Reading the interface of a minibinder against a Fur family regulator

A phenylalanine sits in a loop on our target, with helices on either side and a stretch of strand nearby. The target is a Fur family transcriptional regulator from Peptoniphilus, and we approach this patch with a minibinder of 65 residues. All the structures and binding effects here are computed predictions, and none has been measured.

Here is the target: MNEYKKLLKNHGLIVTKGRTHALEILKNSGVPLNVEEVFQKVDRKLVPNFTSLYRILNQLFEAGLLNKTIHQDGINYYEFKSPHHKHFIVCKICGTISEIKHCPMETFEKEVSEETGFTVEGHTVELQGICPKCQKDTNKI

And here is the starting binder: QSLREQMVELARRHPAVIRALANDEDPGDAEEYMTRAERLALLRFMQASGPNAPENLRIILEAAQ

Predicted structure:
């Protein structure tokens, strides 16, 4: 069985080609995408218009299959919800997004749980910085 | 230009799209001629409106007439 079909069923969604296609695009992206960026990647025979894609992405998020964050441009960005923690750093000048491959937060969450007695159910981490290209450009200002 | 002003202009250029969405309907091929900038403005408006998007789009249509 295709892994995306199993994911949809396990999260209570009817399997459709549009939903499967959107999941595949986001998993293969490696970085969060907004609806317009996903729309540029879809097969229009599977997802025929922009507003249908908007509904698909929100349905997938509500079902727990995607993470959703809002960026400084005011638009939601979606990413495939991997069992591996992935974090991203955003260049505050050009908006370039890079994946942070290591998440040290598991150990920190254990420490917080021990200190506070809380069960830690998750975290959000947003990093901003200046990418190497923009660092070179800022030296020319 | 505010997002509301952008949406009024968008509704004047693409009334079939905005009317379909206001009625919670599929715009179909009517959105084919929307520009990227227009799609992003629509996206921002729908995100800000949440579940009220059909009602808010109806208000935009009235303002665009």
């Amino acid at each position: 069985m295709n892994e995306y079909k199993k994911l949809l069923k396990n999260h209570g969604l009817i399997v459709t080609k549009g939903r499967t296609h959107a999941l595949e695009i986001l998993k293969n992206s490696g970085v969060p995408l907004n609806v317009e960026e996903v729309f540029q990647k879809v097969d229009r025979k599977l997802v025929p218009n922009f507003t249908s894609l908007y509904r698909i992405l929100n349905q997938l998020f509500e079902a727990g299959l995607l993470n959703k964050t809002i960026h400084q441009d005011g638009i939601n960005y979606y990413e495939f919800k991997s069992p591996h923690h992935k974090h991203f750093i955003v260049c505050k000048i050009c908006g370039t997004i890079s994946e942070i491959k290591h998440c040290p937060m598991e150990t920190f969450e254990k420490e917080v749980s021990e200190e506070t007695g809380f069960t830690v159910e998750g975290h959000t981490v947003e990093l901003q910085g200046i990418c190497p290209k923009c660092q070179k450009d800022t030296n020319k200002i | 230009q505010s997002l509301r002003e952008q949406m009024v202009e968008l509704a004047r250029r693409h009334p079939a799209v905005i009317r379909a969405l206001a009625n919670d309907e599929d715009p179909g091929d009517a959105e084919e001629y929307m520009t990227r900038a227009e799609r992003l403005a629509l996206l921002r408006f729908m995100q800000a409106s949440g579940p009220n998007a059909p009602e808010n789009l109806r208000i935009i249509l009235e303002a665009a007439q």

That phenylalanine is the target's F50. A binder loop carrying D24, D26 and E31 lies beside it, and the binder's third helix runs past it, from the target's E36 to the strand at G74 to N76. Each variant is made from the running best, which at first is the starting binder.

With G28A, the complex is predicted to be about as tightly bound as before. Glycine and alanine alike just graze the target's N49 from the binder's loop. The salt bridge from binder D24 to target R55 disappears at no evident cost. We keep the glycine.

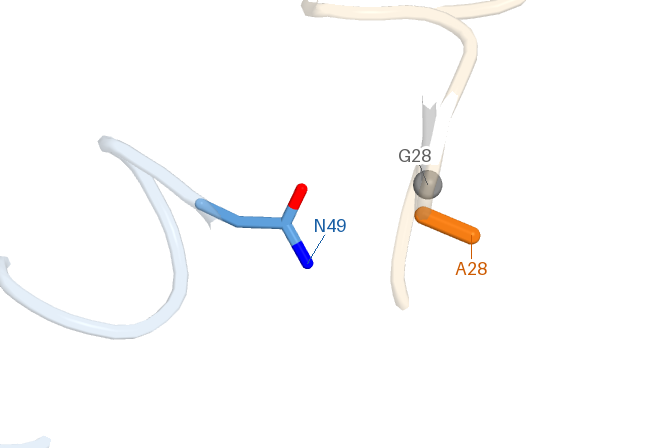
G28A beside the target's N49, with the old side chain in gray, the new one in orange and the target in blue. Dashes in these pictures mark polar contacts in a single prediction; the text counts only contacts that most of the models share.

Predicted affinity after R39W stands far below that of the running best. This arginine, on the third helix, forms a salt bridge with the target's E36 and lies against its F39 and F50. Tryptophan rests on target F50, T51 and Y54 instead, and binder L43 loses touch with target F50 and I75. The ring probably crowds its neighbour as well as giving up the charge pair, so arginine stays.

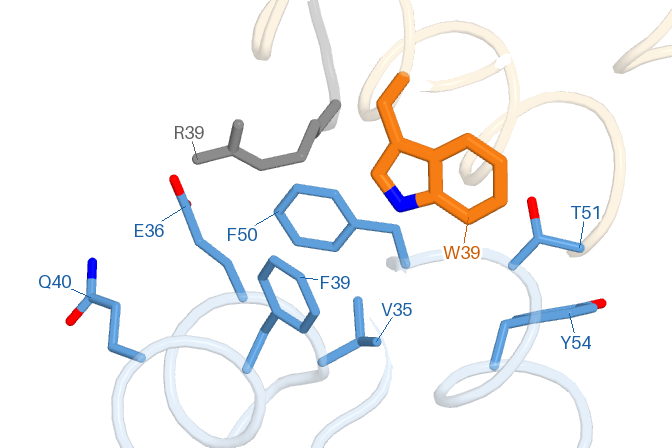
R39W among the target's E36, F39, F50, T51 and Y54.

In the variant with N23R and Y33G, modelled recognition of the target is better. Neither binder position, 23 in the second helix or 33 in the loop, holds a steady contact with the target before or after. The contacts don't explain the gain, and we can't credit either change alone. Both go forward.

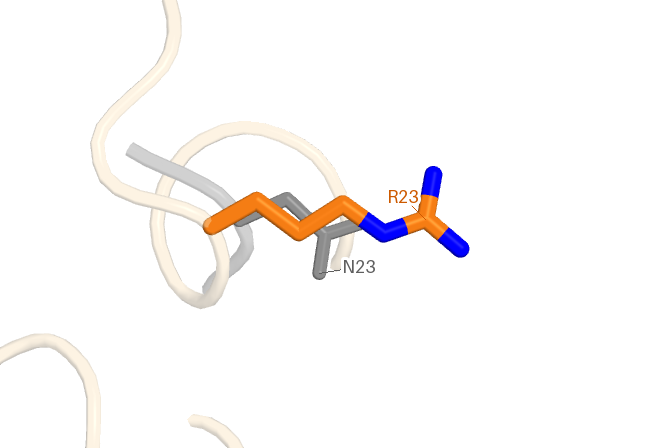
N23R, with no target residue near enough to draw.

Together, R36Y and M46E greatly weaken predicted binding. In the running best, these third-helix residues lean on the target's E36 and Y54, respectively. The variant can't be placed reliably on the target, so we have no new contacts to read. Losing a positive charge near a glutamate could hurt, as could putting an acid against an aromatic ring. We take neither.

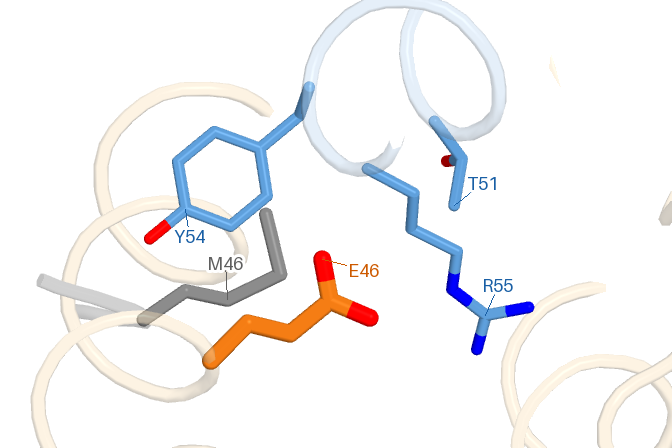
M46E near the target's T51, Y54 and R55.

With I59E, the modelled complex seems about as tightly bound. The position lies on the binder's fourth helix, where neither side chain has a lasting contact with the target. The running best is unchanged.

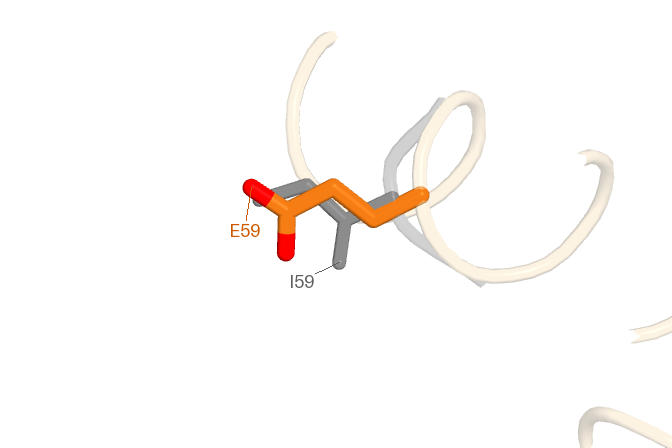
I59E, with no target residue in drawing range.

Computed affinity after L57A stands above that of the running best, so we adopt it. This fourth-helix position also makes no steady contact with the target. Elsewhere, binder P27 settles against target T51, while binder L21 and E31 stop packing there. The benefit may come indirectly, through the way the loop sits.

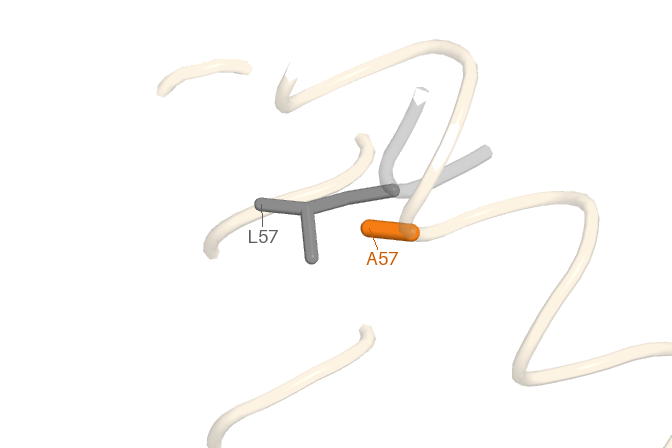
L57A, with no target residue close enough to show.

In the Q47V variant, predicted recognition is far poorer. Glutamine reaches from the third helix to hydrogen bond with the backbone of the target's G74 and N76, while lying against I75 and N76. Valine keeps only the packing with N76. Its short, nonpolar side chain can't bond to a strand's backbone, which likely explains the loss. Glutamine stays.

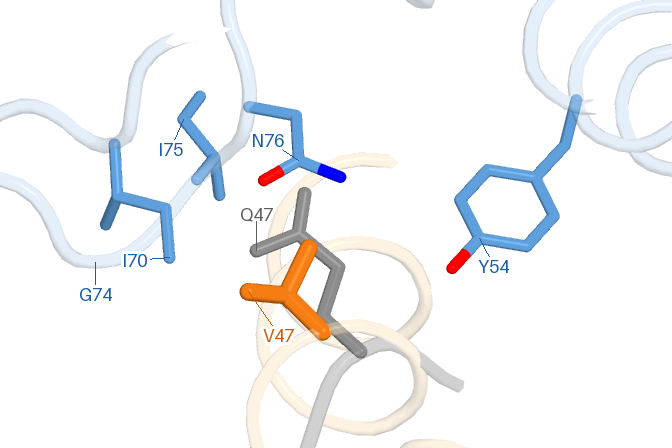
Q47V facing the target's G74, I75 and N76.

I59E, tried again now that L57A is in place, improves predicted binding and is carried forward. The glutamate still has no steady partner on the target. In the binder's loop, though, D24 regains its salt bridge with target R55, the E25 backbone bonds to that same arginine, and P27 meets target N49. How a remote change does this is unclear, but its effect appears to depend on the surrounding sequence.

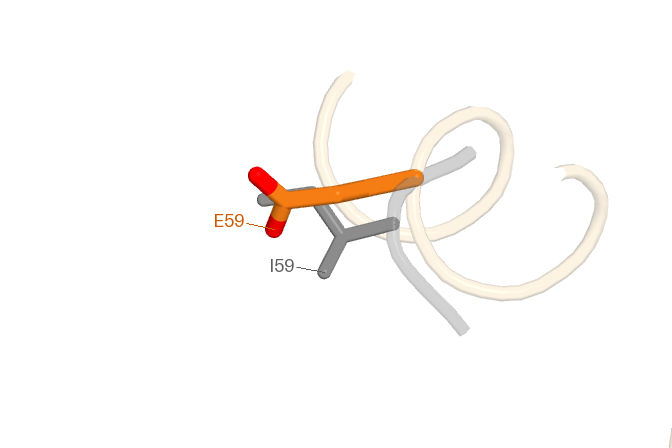
I59E, again with no target residue near enough to draw.

With D24E and M46D, the complex is predicted to be much more loosely bound. Before the changes, binder D24 pairs with target R55, and binder M46 rests on target F50 and Y54, its backbone bonding to Y54. Afterward there is no trustworthy placement, and we drop the pair. An acid at 46 may suit that aromatic surface poorly, but both here and with M46E another change comes along.

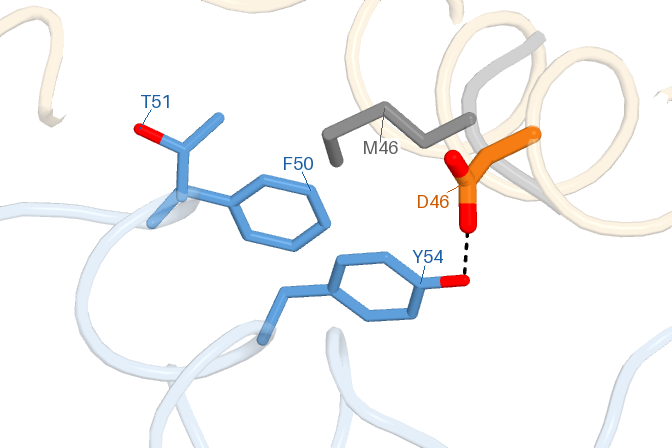
M46D beside the target's F50, T51 and Y54.

Expected affinity after E31S and M46H falls below that of the running best. The binder's E31 hydrogen bonds to the backbone of target F50 and T51 and to the T51 side chain, whereas serine merely touches T51. Histidine at 46 keeps target Y54 but loses F50, and the binder's loop trades its bonds to R55 and N49 for bonds to T51. Either change could be responsible, and neither is kept.

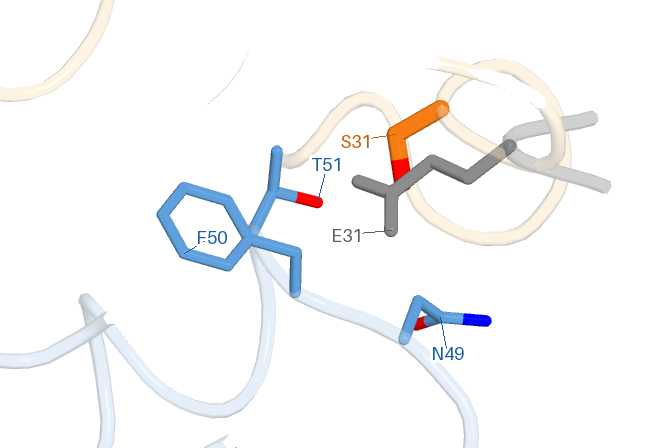
E31S next to the target's N49, F50 and T51.

In the R36K variant, modelled recognition is essentially intact. Lysine still lies against the target's E36, though the salt bridge that arginine makes in the running best is gone, as is the contact of binder M46 with target F50. That bridge seems dispensable, but with nothing gained, arginine remains.

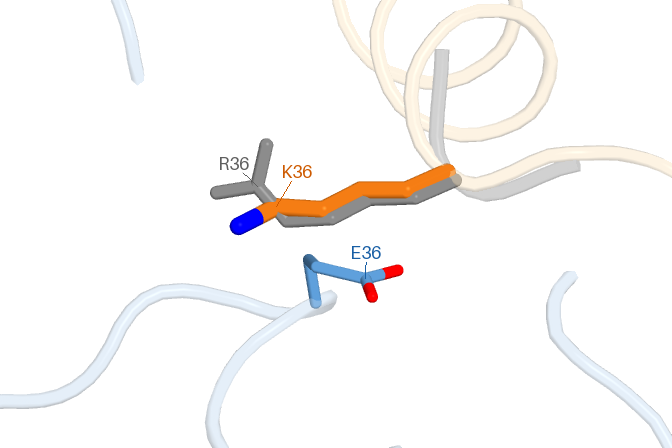
R36K alongside the target's E36.

R39K with Q47G sharply weakens computed binding. Lysine touches the target's E36 and F50 but gives up the salt bridge and the contact with F39. Glycine loses the hydrogen bonds to the target's strand and only brushes Y54 and N76. The third helix has plausibly lost its grip at both places, although we can't divide the blame. Both changes are set aside.

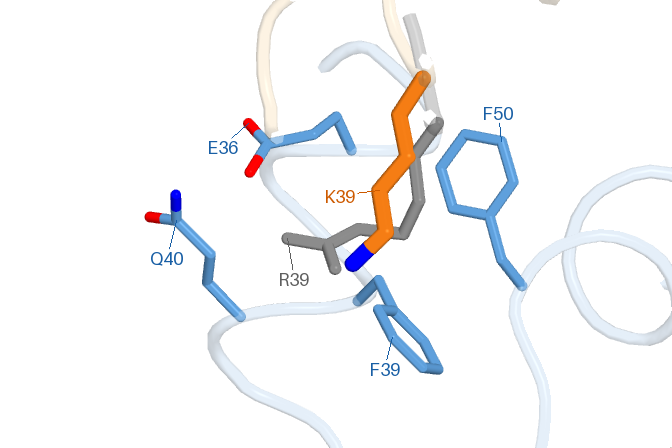
R39K among the target's E36, F39, Q40 and F50.

With D26T and R36K, the modelled complex seems more loosely bound, and the running best stands. The loop aspartate hydrogen bonds to the target's N49, while threonine only skims T51, S52 and R55, and neighbouring loop contacts fall away. Lysine again lacks the bridge to target E36. Since R36K alone makes little difference, suspicion falls on D26T.

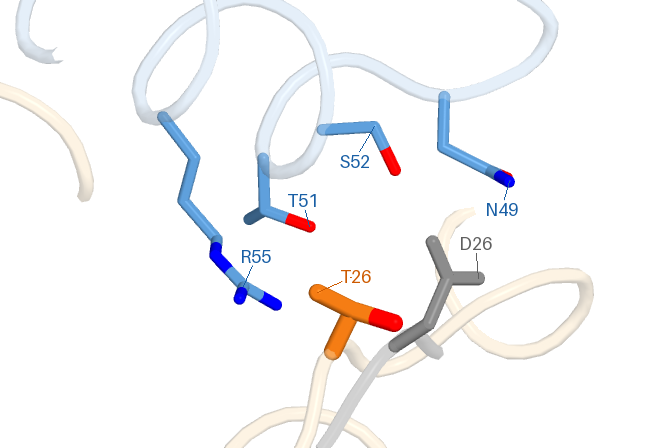
D26T near the target's N49, T51, S52 and R55.

Predicted affinity after E31Q is lower than that of the running best. Glutamine preserves the hydrogen bonds to target F50 and T51 and even bonds to N49. However, binder D24 lets go of target R55, and binder D26 and P27 leave N49. Perhaps a charged acceptor suits this backbone better, or the amide displaces D26. We keep the glutamate.

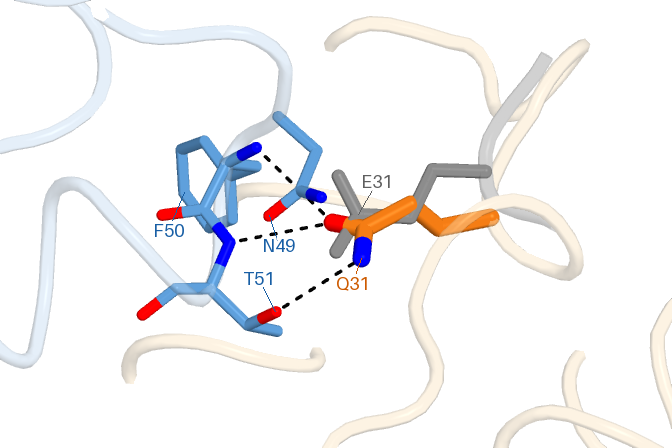
E31Q beside the target's N49, F50 and T51.

In the E31Y variant, computed recognition is much poorer. Tyrosine lies against the target's F39 and F50, but makes none of glutamate's hydrogen bonds. Aromatic contact apparently can't pay for leaving those polar groups without their partner, and the change is dropped.

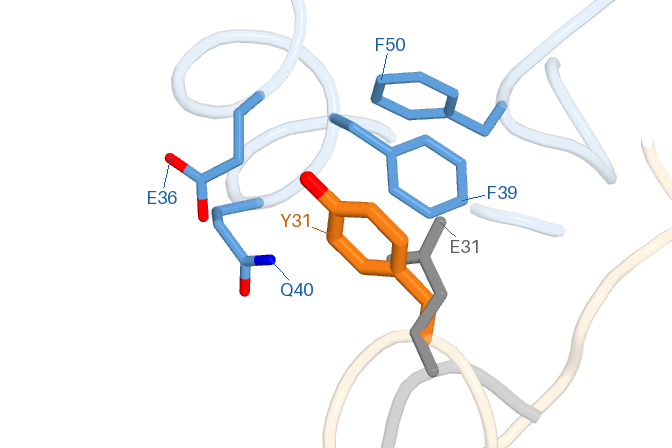
E31Y with the target's E36, F39, Q40 and F50, the old binder laid onto the new pose.

E31L severely weakens predicted binding and is not kept. Leucine also turns to the target's F39 and F50, and the binder shifts, its D24 moving from target R55 to N49 and T51. Across the variants at 31, the likely requirement is reach, hydrogen bonding and negative charge together.

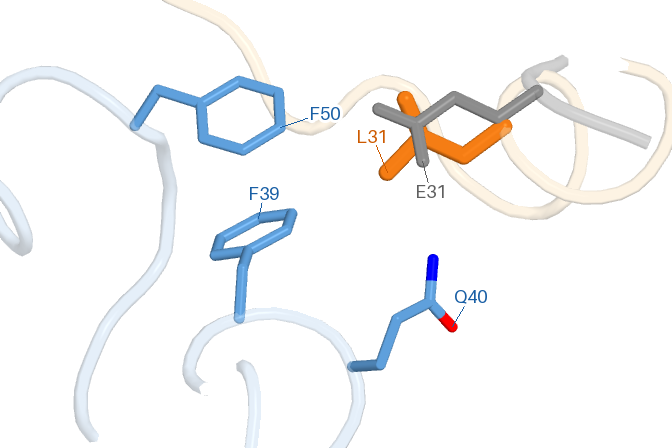
E31L with the target's F39, Q40 and F50, the old binder overlaid on the new pose.

With Q47W, the complex is expected to be far more loosely bound. No dependable arrangement emerges, so we can only infer that the bulky ring fails to replace glutamine's bonds to the backbone of target G74 and N76. That reading also fits valine and glycine at this position. Glutamine is retained.

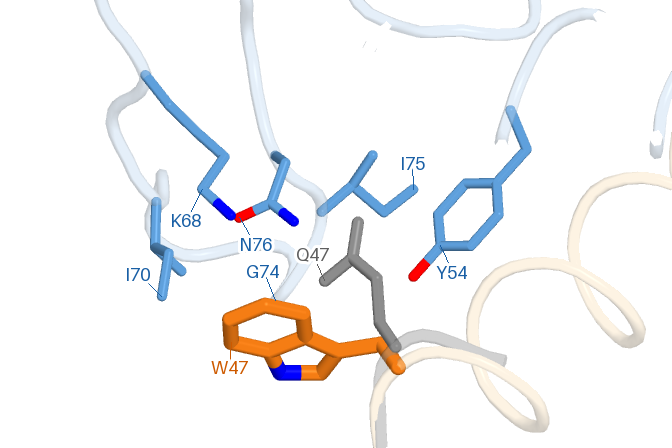
Q47W near the target's Y54, G74, I75 and N76.

Modelled affinity after E25G stands roughly level with that of the running best. This loop residue bonds to the target's R55 through its backbone, and glycine does the same, which suggests that the side chain matters little. The running best stays as it is.

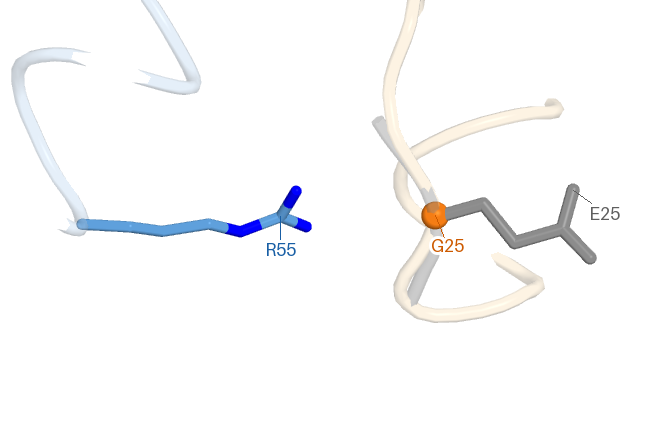
E25G next to the target's R55.

The best design overall carries N23R, Y33G, L57A and I59E, and is predicted to bind far better than the start.

Here is its sequence: QSLREQMVELARRHPAVIRALARDEDPGDAEEGMTRAERLALLRFMQASGPNAPENAREILEAAQ

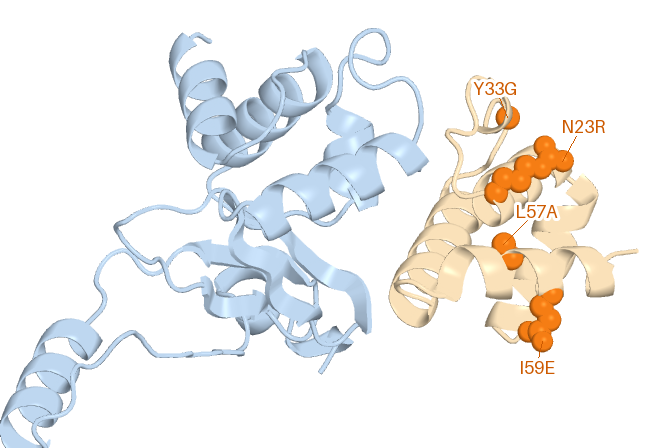
The whole final complex, with the target in pale blue, the binder in pale orange and the side chains that differ from the start as orange spheres.

So what does this target want? The predicted gains all come from positions with no steady target contact, so the rest of the binder deserves attention. At the interface itself, the predictions favor an acidic binder loop, with glutamate at 31 bonding to the backbone of target F50 and T51, and probably aspartate at 26 for N49. The binder's D24 pairs with target R55, though that bridge can be lost without evident harm.

On the third helix, the predictions favor arginine at 39, pairing with target E36 while lying against the phenylalanines, and glutamine at 47, bonding to the target's strand. Between them, the binder's nonpolar L43 and M46 cover target F50 and Y54, although neither is tested alone. Binder position 25 tolerates glycine, and 36 tolerates lysine. What the predictions disfavor is a hydrophobic side chain in place of the polar one at 31, 39 or 47 and, less certainly, an acid at 46.